# Fitting a minibinder to a charged strand edge

An exposed β-strand poses an awkward chemical problem. Its backbone offers hydrogen bonds to any strand that lines up beside it, but its side chains must be accommodated too. On our target, a DUF5615 domain-containing protein, those side chains mix greasy isoleucines with long, positively charged arginines and lysines.

Every structure and outcome here reflects a computer model's view of the interface, and none was measured in a lab.

The target sequence: MIRFLIDEDMPRSTAPLLIQHGFPASDVRDIGLRSASDESIYAYAQKHGLTILTRDRGFGDIIRFPLSAHHGILVIRFPNETPTKTLNKFIVQQIVRLSETEIRGNVIIIDSKTIRIRRKEEK

The starting 82-residue minibinder: DEELFKKAIKLIDEYAIELDEEERKFYKSGKVKSIDAKYDPKENILYAPLRDGKDEVIDIIFFLKDDKQSKELKDTVLKAVQ

Here is the predicted structure of the unmutated complex.
């Protein structure tokens, strides 16, 4: 089962909405990781087997966060002025569509036009 | 198949609006050797697994927006997978 760690650049309402749809989720602001570095958030996610949900493009850097080594990283690329309800509804809609194998170990880029799933070469 | 591959890469470039430096390097690297294009009629979603020289899926692109460019991509892919 996918369990989410929500970065602070996401709306605070995102974690409750994911929980409502059956996905355990924790917001970094609620677990003592407010203003934490990307590496600290990643370390927490690795320790707890969590999938990161973020708007920070830095999390998509496969040198910093190697493919297959983690539990999935979803990077959301929407304009900052996107209404929160619209953003949350869209994100949940796409997450429900994705399987655990499409998420685990992969970097997933989500915008209004595409979902892109980067997977490690050769297993 | 090569014509479809070139067309899909071109549409990815036009559509994947904002590629960072690593993404650009990936698509220009020559690692992608084939594209497998599929249509999910239940979700009305076009998606394309991209494969390397060992036939391993290394990237998957789902095309979500239903606009003119998305329609053109859908038509291209549906034509190829008949």
């Amino acid at each position: 089962m996918i369990r989410f760690l929500i970065d602070e650049d996401m709306p605070r309402s995102t974690a409750p909405l994911l929980i409502q749809h059956g996905f355990p989720a924790s917001d970094v602001r609620d677990i003592g990781l407010r203003s934490a570095s990307d590496e600290s958030i990643y370390a927490y996610a690795q320790k707890h087997g969590l999938t990161i949900l973020t708007r920070d493009r830095g999390f998509g850097d496969i040198i910093r966060f190697p493919l297959s080594a983690h539990h999935g990283i979803l990077v959301i690329r929407f304009p900052n002025e996107t209404p929160t309800k619209t953003l949350n509804k869209f994100i949940v809609q796409q997450i429900v569509r994705l399987s655990e194998t499409e998420i685990r170990g992969n970097v997933i880029i989500i915008d209004s036009k595409t979902i892109r799933i980067r997977r490690k070469e050769e297993k | 198949d090569e014509e479809l591959f070139k067309k899909a890469i071109k549409l990815i470039d036009e559509y994947a609006i904002e590629l960072d430096e690593e993404e650009r390097k990936f698509y220009k690297s020559g690692k992608v050797k084939s594209i497998d294009a599929k249509y999910d009629p239940k979700e009305n979603i076009l998606y394309a697994p991209l494969r390397d020289g060992k036939d391993e899926v290394i990237d998957i692109i789902f095309f979500l927006k239903d606009d003119k460019q998305s329609k053109e991509l859908k038509d291209t892919v549906l034509k190829a997978v008949q």

Each candidate makes a substitution in the template, the best design so far, and is compared with it.

## 1. I60D

Does I60D send binding up, down or nowhere? Down, in the prediction. The binder's I60 sits on strand 4, pairing its backbone with target I117 and resting against I117 and R119. With aspartate, no reliable pose emerges. A charge is probably a poor replacement for hydrocarbon beside I117, even with an arginine nearby.

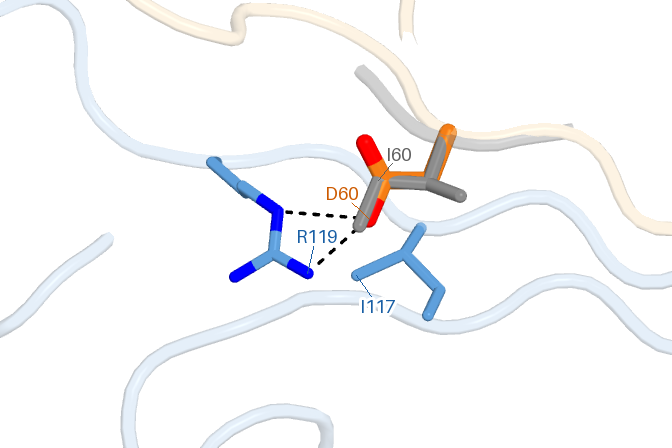
I60D beside target I117 and R119, with the old side chain gray, the new one orange and target residues blue. The close-ups each come from a single predicted structure, whose polar contacts are dashed; the discussion ignores those that don't recur across predictions.

## 2. F26M

Does F26M weaken the interaction? Yes, it is predicted to. On the binder's second helix, F26 leans against target R118, whereas the methionine variant cannot be placed with confidence. A flexible, neutral chain may offer arginine less than a flat ring does.

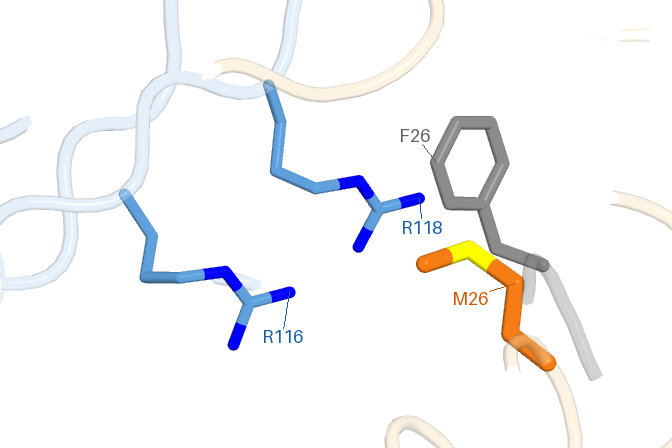
F26M near target R116 and R118.

## 3. F26E

Should we expect F26E to improve the binder? No, expect no meaningful change. Glutamate replaces the ring's contact with a salt bridge to target R118, which binder D59 now also reaches. Losses elsewhere, including the bridge from binder D20 to target R77, may cancel the gain. The template keeps F26.

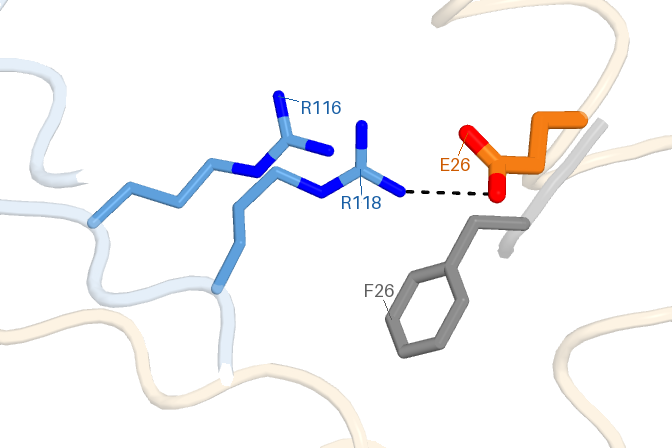
F26E with target R116 and R118.

## 4. Y27A

Does Y27A help or harm binding? Neither, really, as modelled. Y27, on the same binder helix, only grazes target R116, and alanine makes no lasting contact. Other binder residues lose links to target R77 and R116 at little apparent cost. The starting design remains the template.

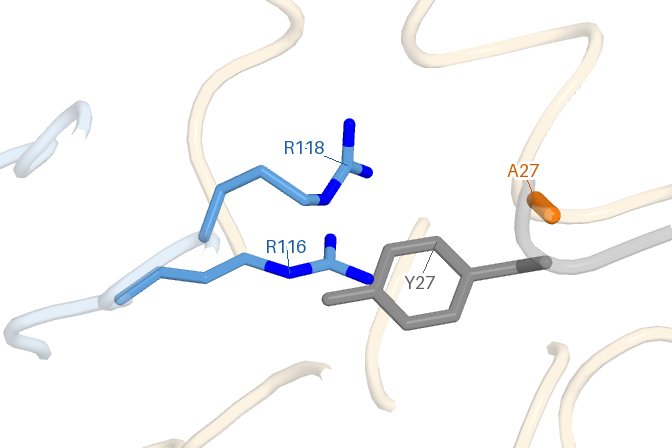
Y27A near target R116 and R118.

## 5. Y15F

Which way does Y15F move binding? Far up, by prediction, and this becomes the template. On the binder's first helix, tyrosine touches target K113, while phenylalanine reaches T114 as well. The pose shifts: binder I17 meets target D111 and binder R51 bridges to target E121, while salt bridges to target R77 disappear. The benefit of removing the hydroxyl may lie in this wider rearrangement.

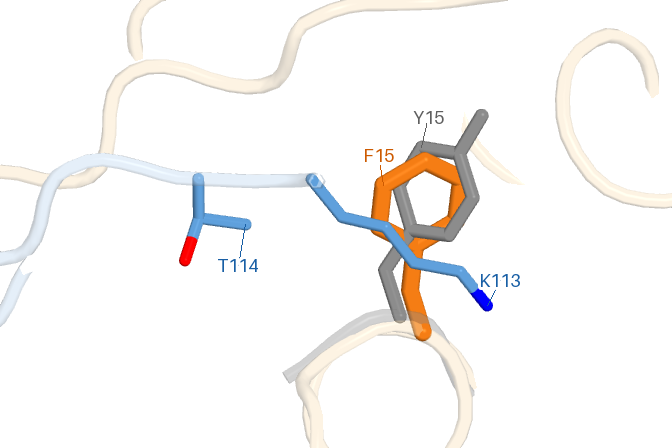
Y15F beside target K113 and T114.

## 6. V57Y

Does V57Y loosen the interaction? Yes, predicted binding falls sharply. In the template, V57 on binder strand 4 pairs its backbone with target R119 and nestles against R119 and E121. Tyrosine keeps all this and adds a hydrogen bond to E121, but binder R51 loses its salt bridge there. The bulky ring may displace a more useful partner.

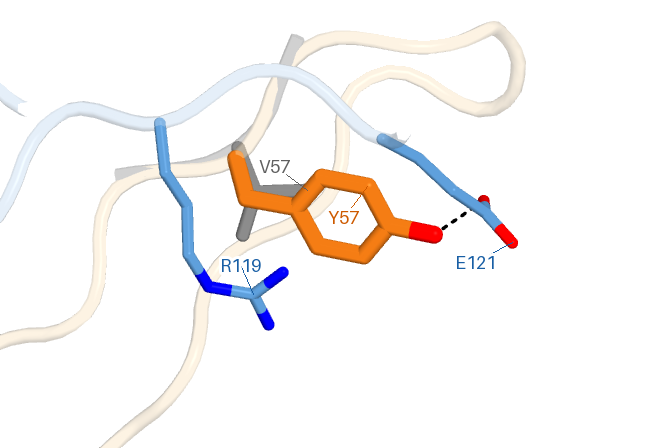
V57Y with target R119 and E121.

## 7. A16I

Would A16I improve the binder? Yes, an improvement is expected, and it joins F15 in the template. Alanine in this binder loop hardly reaches target R116, but isoleucine settles against it. Arginine has a hydrocarbon stem beneath its charged tip, which a larger nonpolar side chain can plausibly cover.

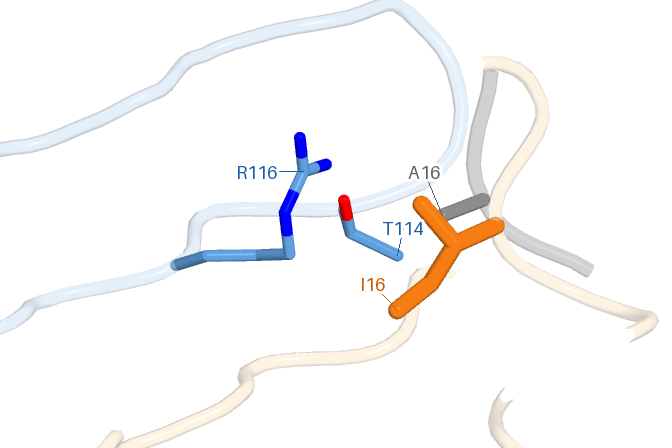
A16I beside target T114 and R116.

## 8. D66P

Is D66P a help or a harm? It harms predicted binding badly. Neither residue in this binder loop holds on to the target, yet the pose shifts. Binder I60 and F62 return to their starting backbone partners, and binder F15 loses its backbone hydrogen bond to target K113. Proline's rigidity may disfavor the loop shape that the template's alignment needs.

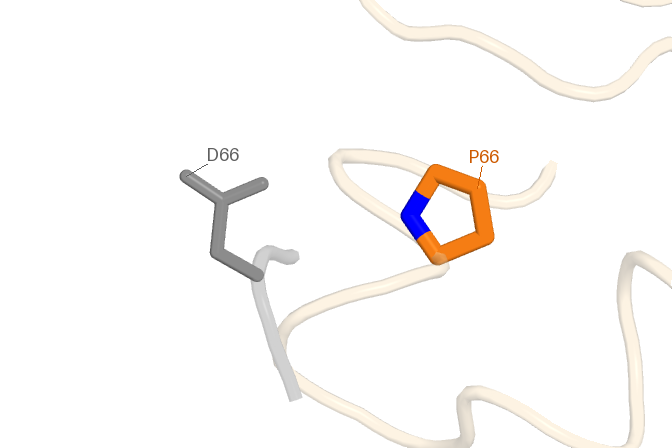
D66P, with the old binder laid onto the new pose and no target residue close enough to draw.

## 9. D59N

Is binding up, down or flat with D59N? Flat, as computed, so D59 stays. On binder strand 4, aspartate pairs its backbone with target I117 and lies against R119, forming a salt bridge. Asparagine keeps only the backbone bond, while binder F63 gains contact with target R97. The charge seems dispensable when a similarly shaped polar group replaces it.

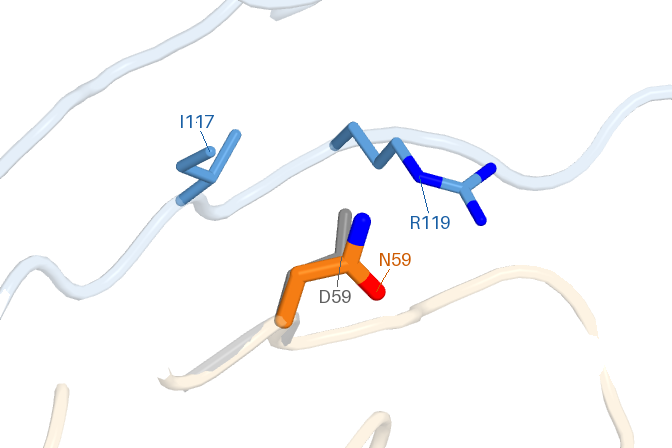
D59N beside target I117 and R119.

## 10. I17E

Does I17E weaken the binder's hold? Yes, greatly, in the model. The binder's loop residue I17 rests on target K113, but glutamate finds no stable partner. The pose shifts, separating binder F15 from target K113 and binder I16 from target R116. Nearby positive charge is apparently not enough to make an acid fit.

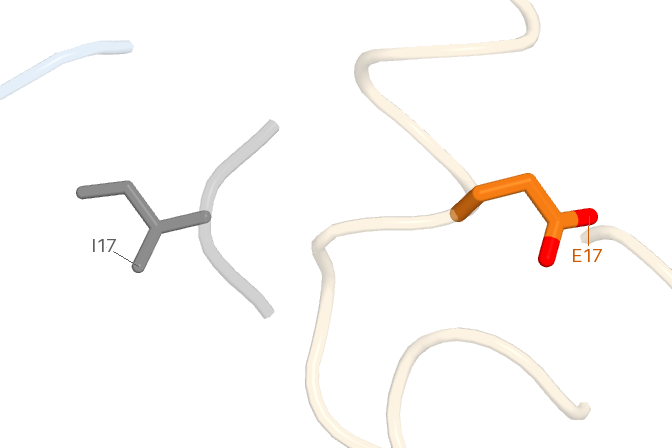
I17E, with the old binder overlaid on the new pose and no target residue near enough to show.

## 11. F15H

If we introduce F15H, should the binder improve? No, expect a steep decline. The binder's F15 lies against target K113 and T114 and makes a backbone hydrogen bond to K113. Histidine merely brushes that lysine, and in the shifted pose binder E18 loses its links to target R57 and R116. This more polar ring may favor a different docking arrangement.

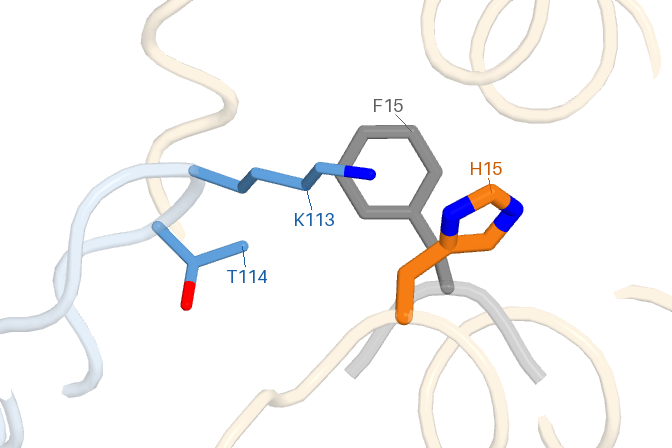
F15H near target K113 and T114.

## 12. D55P

Put plainly, does D55P help or harm? It does considerable harm to predicted binding. In the loop before binder strand 4, D55 forms a salt bridge with target K120 and a backbone hydrogen bond with E121. Proline loses both and only skims E121, which is consistent with its having neither a charge nor a backbone NH.

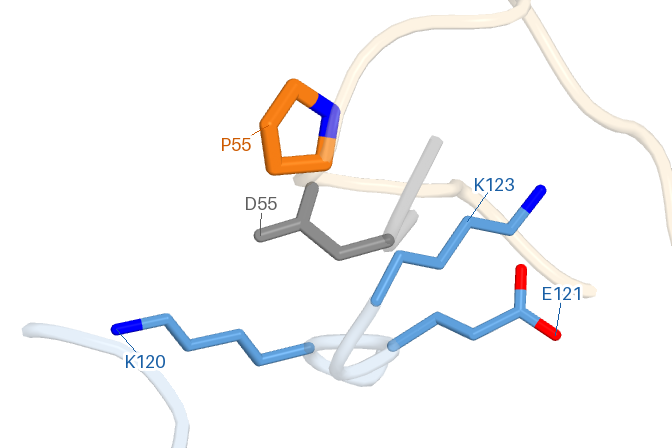
D55P with target K120, E121 and K123.

## 13. Q69W

Where does Q69W take binding? Far down, the model predicts. Q69, on the binder's third helix, scarcely touches target K113, and tryptophan makes no persistent contact. Yet binder I58 and I60 revert to their starting backbone partners, and binder I17 leaves target K113. The local contacts do not explain why the pose moves.

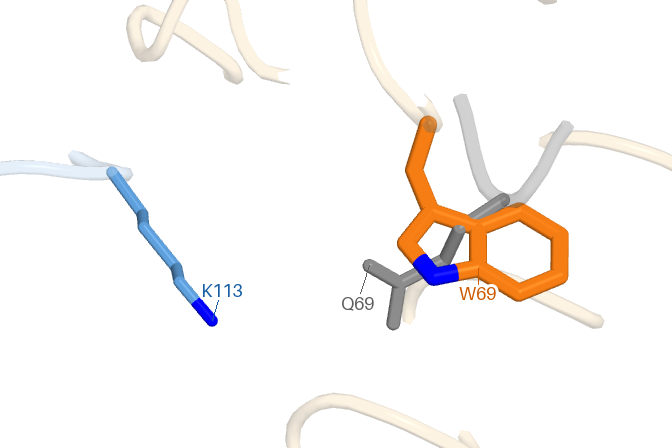
Q69W near target K113.

## 14. F15Q

Does F15Q weaken the interaction? No, it is predicted to tighten, and Q15 joins I16 in the template. Glutamine gives up the ring's contacts with target K113 and T114, keeping only a faint touch on K113. Nearby, binder I17 gains a backbone hydrogen bond to target R116 as binder E18 loses one, and binder L19 settles against target R57 and R77. The gain probably comes from this rearranged loop.

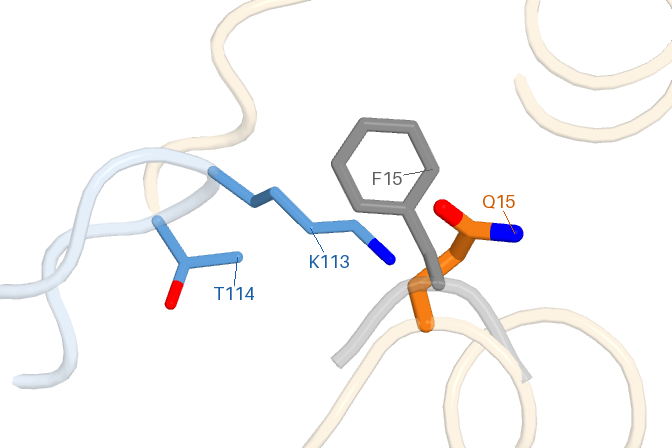
F15Q beside target K113 and T114.

## 15. D59V

Can we expect a better binder from D59V? No, expect a large decline. Valine preserves the backbone bond to target I117 but loses the packing and salt bridge with R119, and binder E22 leaves target I63. Since asparagine is tolerated in an earlier template, lost charge is unlikely to be the whole story. A branched, nonpolar side chain may suit this spot poorly.

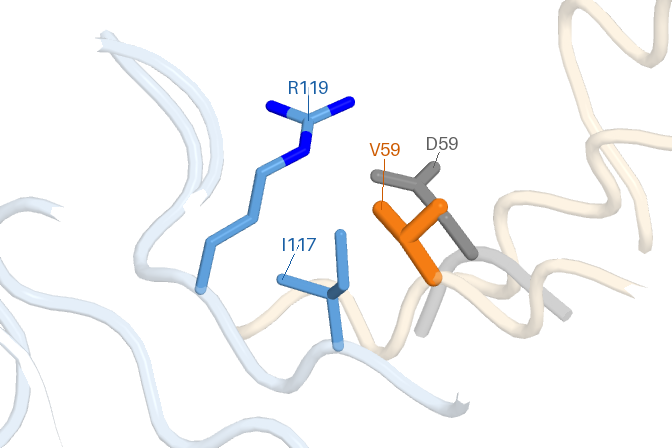
D59V with target I117 and R119.

## 16. V57Y

Does V57Y help or harm the current template? It harms predicted binding severely. Tyrosine retains valine's contacts with target R119 and E121, but binder D59 no longer lies against R119. Binder R51 again loses its bridge to target E121, supporting the idea that the ring crowds its neighbors.

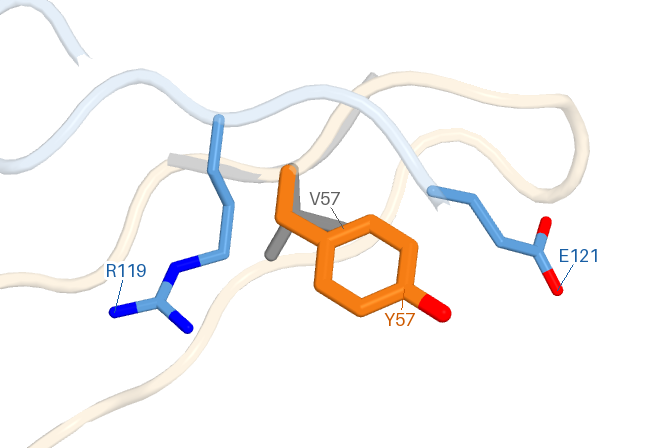
V57Y beside target R119 and E121.

## 17. E56F

Up, down or flat for E56F? Predicted binding is flat, so E56 stays. On binder strand 4, phenylalanine trades glutamate's salt bridge to target R118 for packing against target L67 and R118. Binder D20 takes up a bridge to that arginine, which may help balance the exchange.

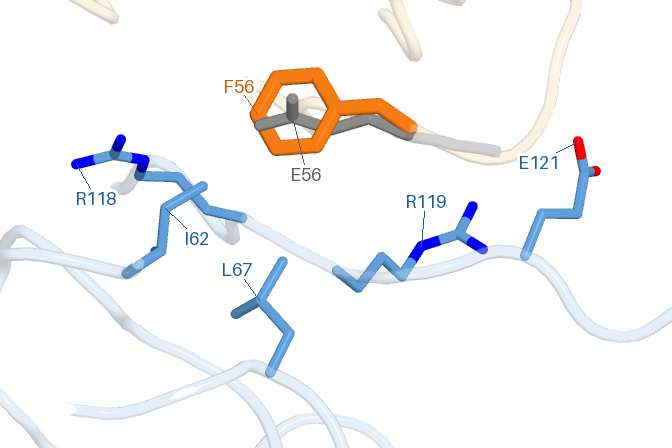
E56F among target I62, L67, R118, R119 and E121.

## 18. D59E

Does D59E weaken the interaction? Yes, in the prediction, and the template keeps D59. Glutamate preserves the backbone bond to target I117 and the salt bridge to R119, but its extra length brings it near target E102. Repulsion between the acids may contribute, as may binder L19 losing touch with target R77 and I109.

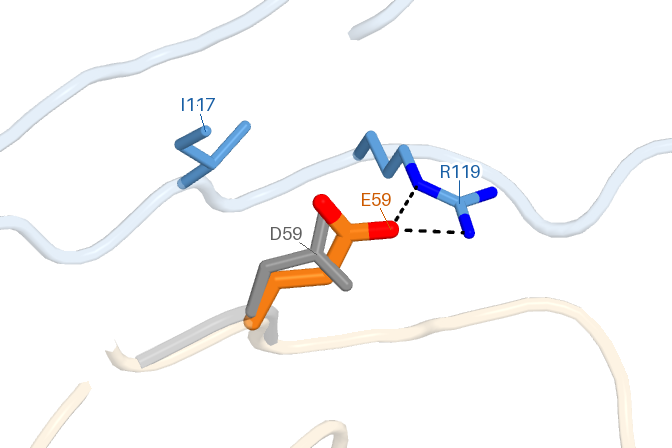
D59E beside target I117 and R119.

## What this target wants

The best design overall is Y15Q+A16I, which has a confidently modelled interface and is predicted to bind far better than the starting design.

Its sequence: DEELFKKAIKLIDEQIIELDEEERKFYKSGKVKSIDAKYDPKENILYAPLRDGKDEVIDIIFFLKDDKQSKELKDTVLKAVQ

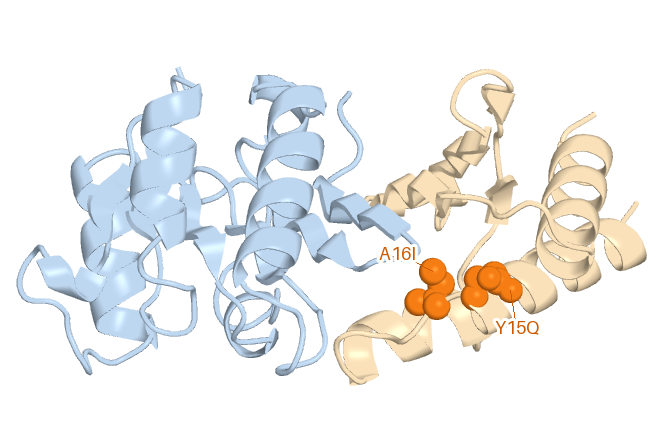
The final complex, with the target pale blue, the binder pale orange and side chains that differ from the start as orange spheres.

The predictions favor a binder strand paired along the target's edge. Binder D55, V57, D59, I61 and F63 make backbone hydrogen bonds with target E121, R119, I117, I115 and K113, respectively, an alignment one residue away from the starting one. Along this stretch, the binder does well with aspartate at 55, compact valine at 57 and a short polar residue, aspartate or asparagine, at 59. Position 56 accepts glutamate or phenylalanine, while isoleucine beats aspartate at 60, a comparison made only in the starting design.

They also favor nonpolar residues in the loop after the binder's first helix. There I16 covers target R116, I17 makes a backbone hydrogen bond to it, and L19 lies against target R57, G60, R77 and I109. Glutamine is the best residue tried at binder position 15, apparently through its effect on that loop.

The substitutions to avoid in the binder, on these predictions, are proline at 55 or 66, an acid at 17 or 60, tyrosine at 57, valine or glutamate at 59, histidine at 15, methionine at 26 and tryptophan at 69. Even a position that hardly meets the target can change how the whole binder is predicted to sit.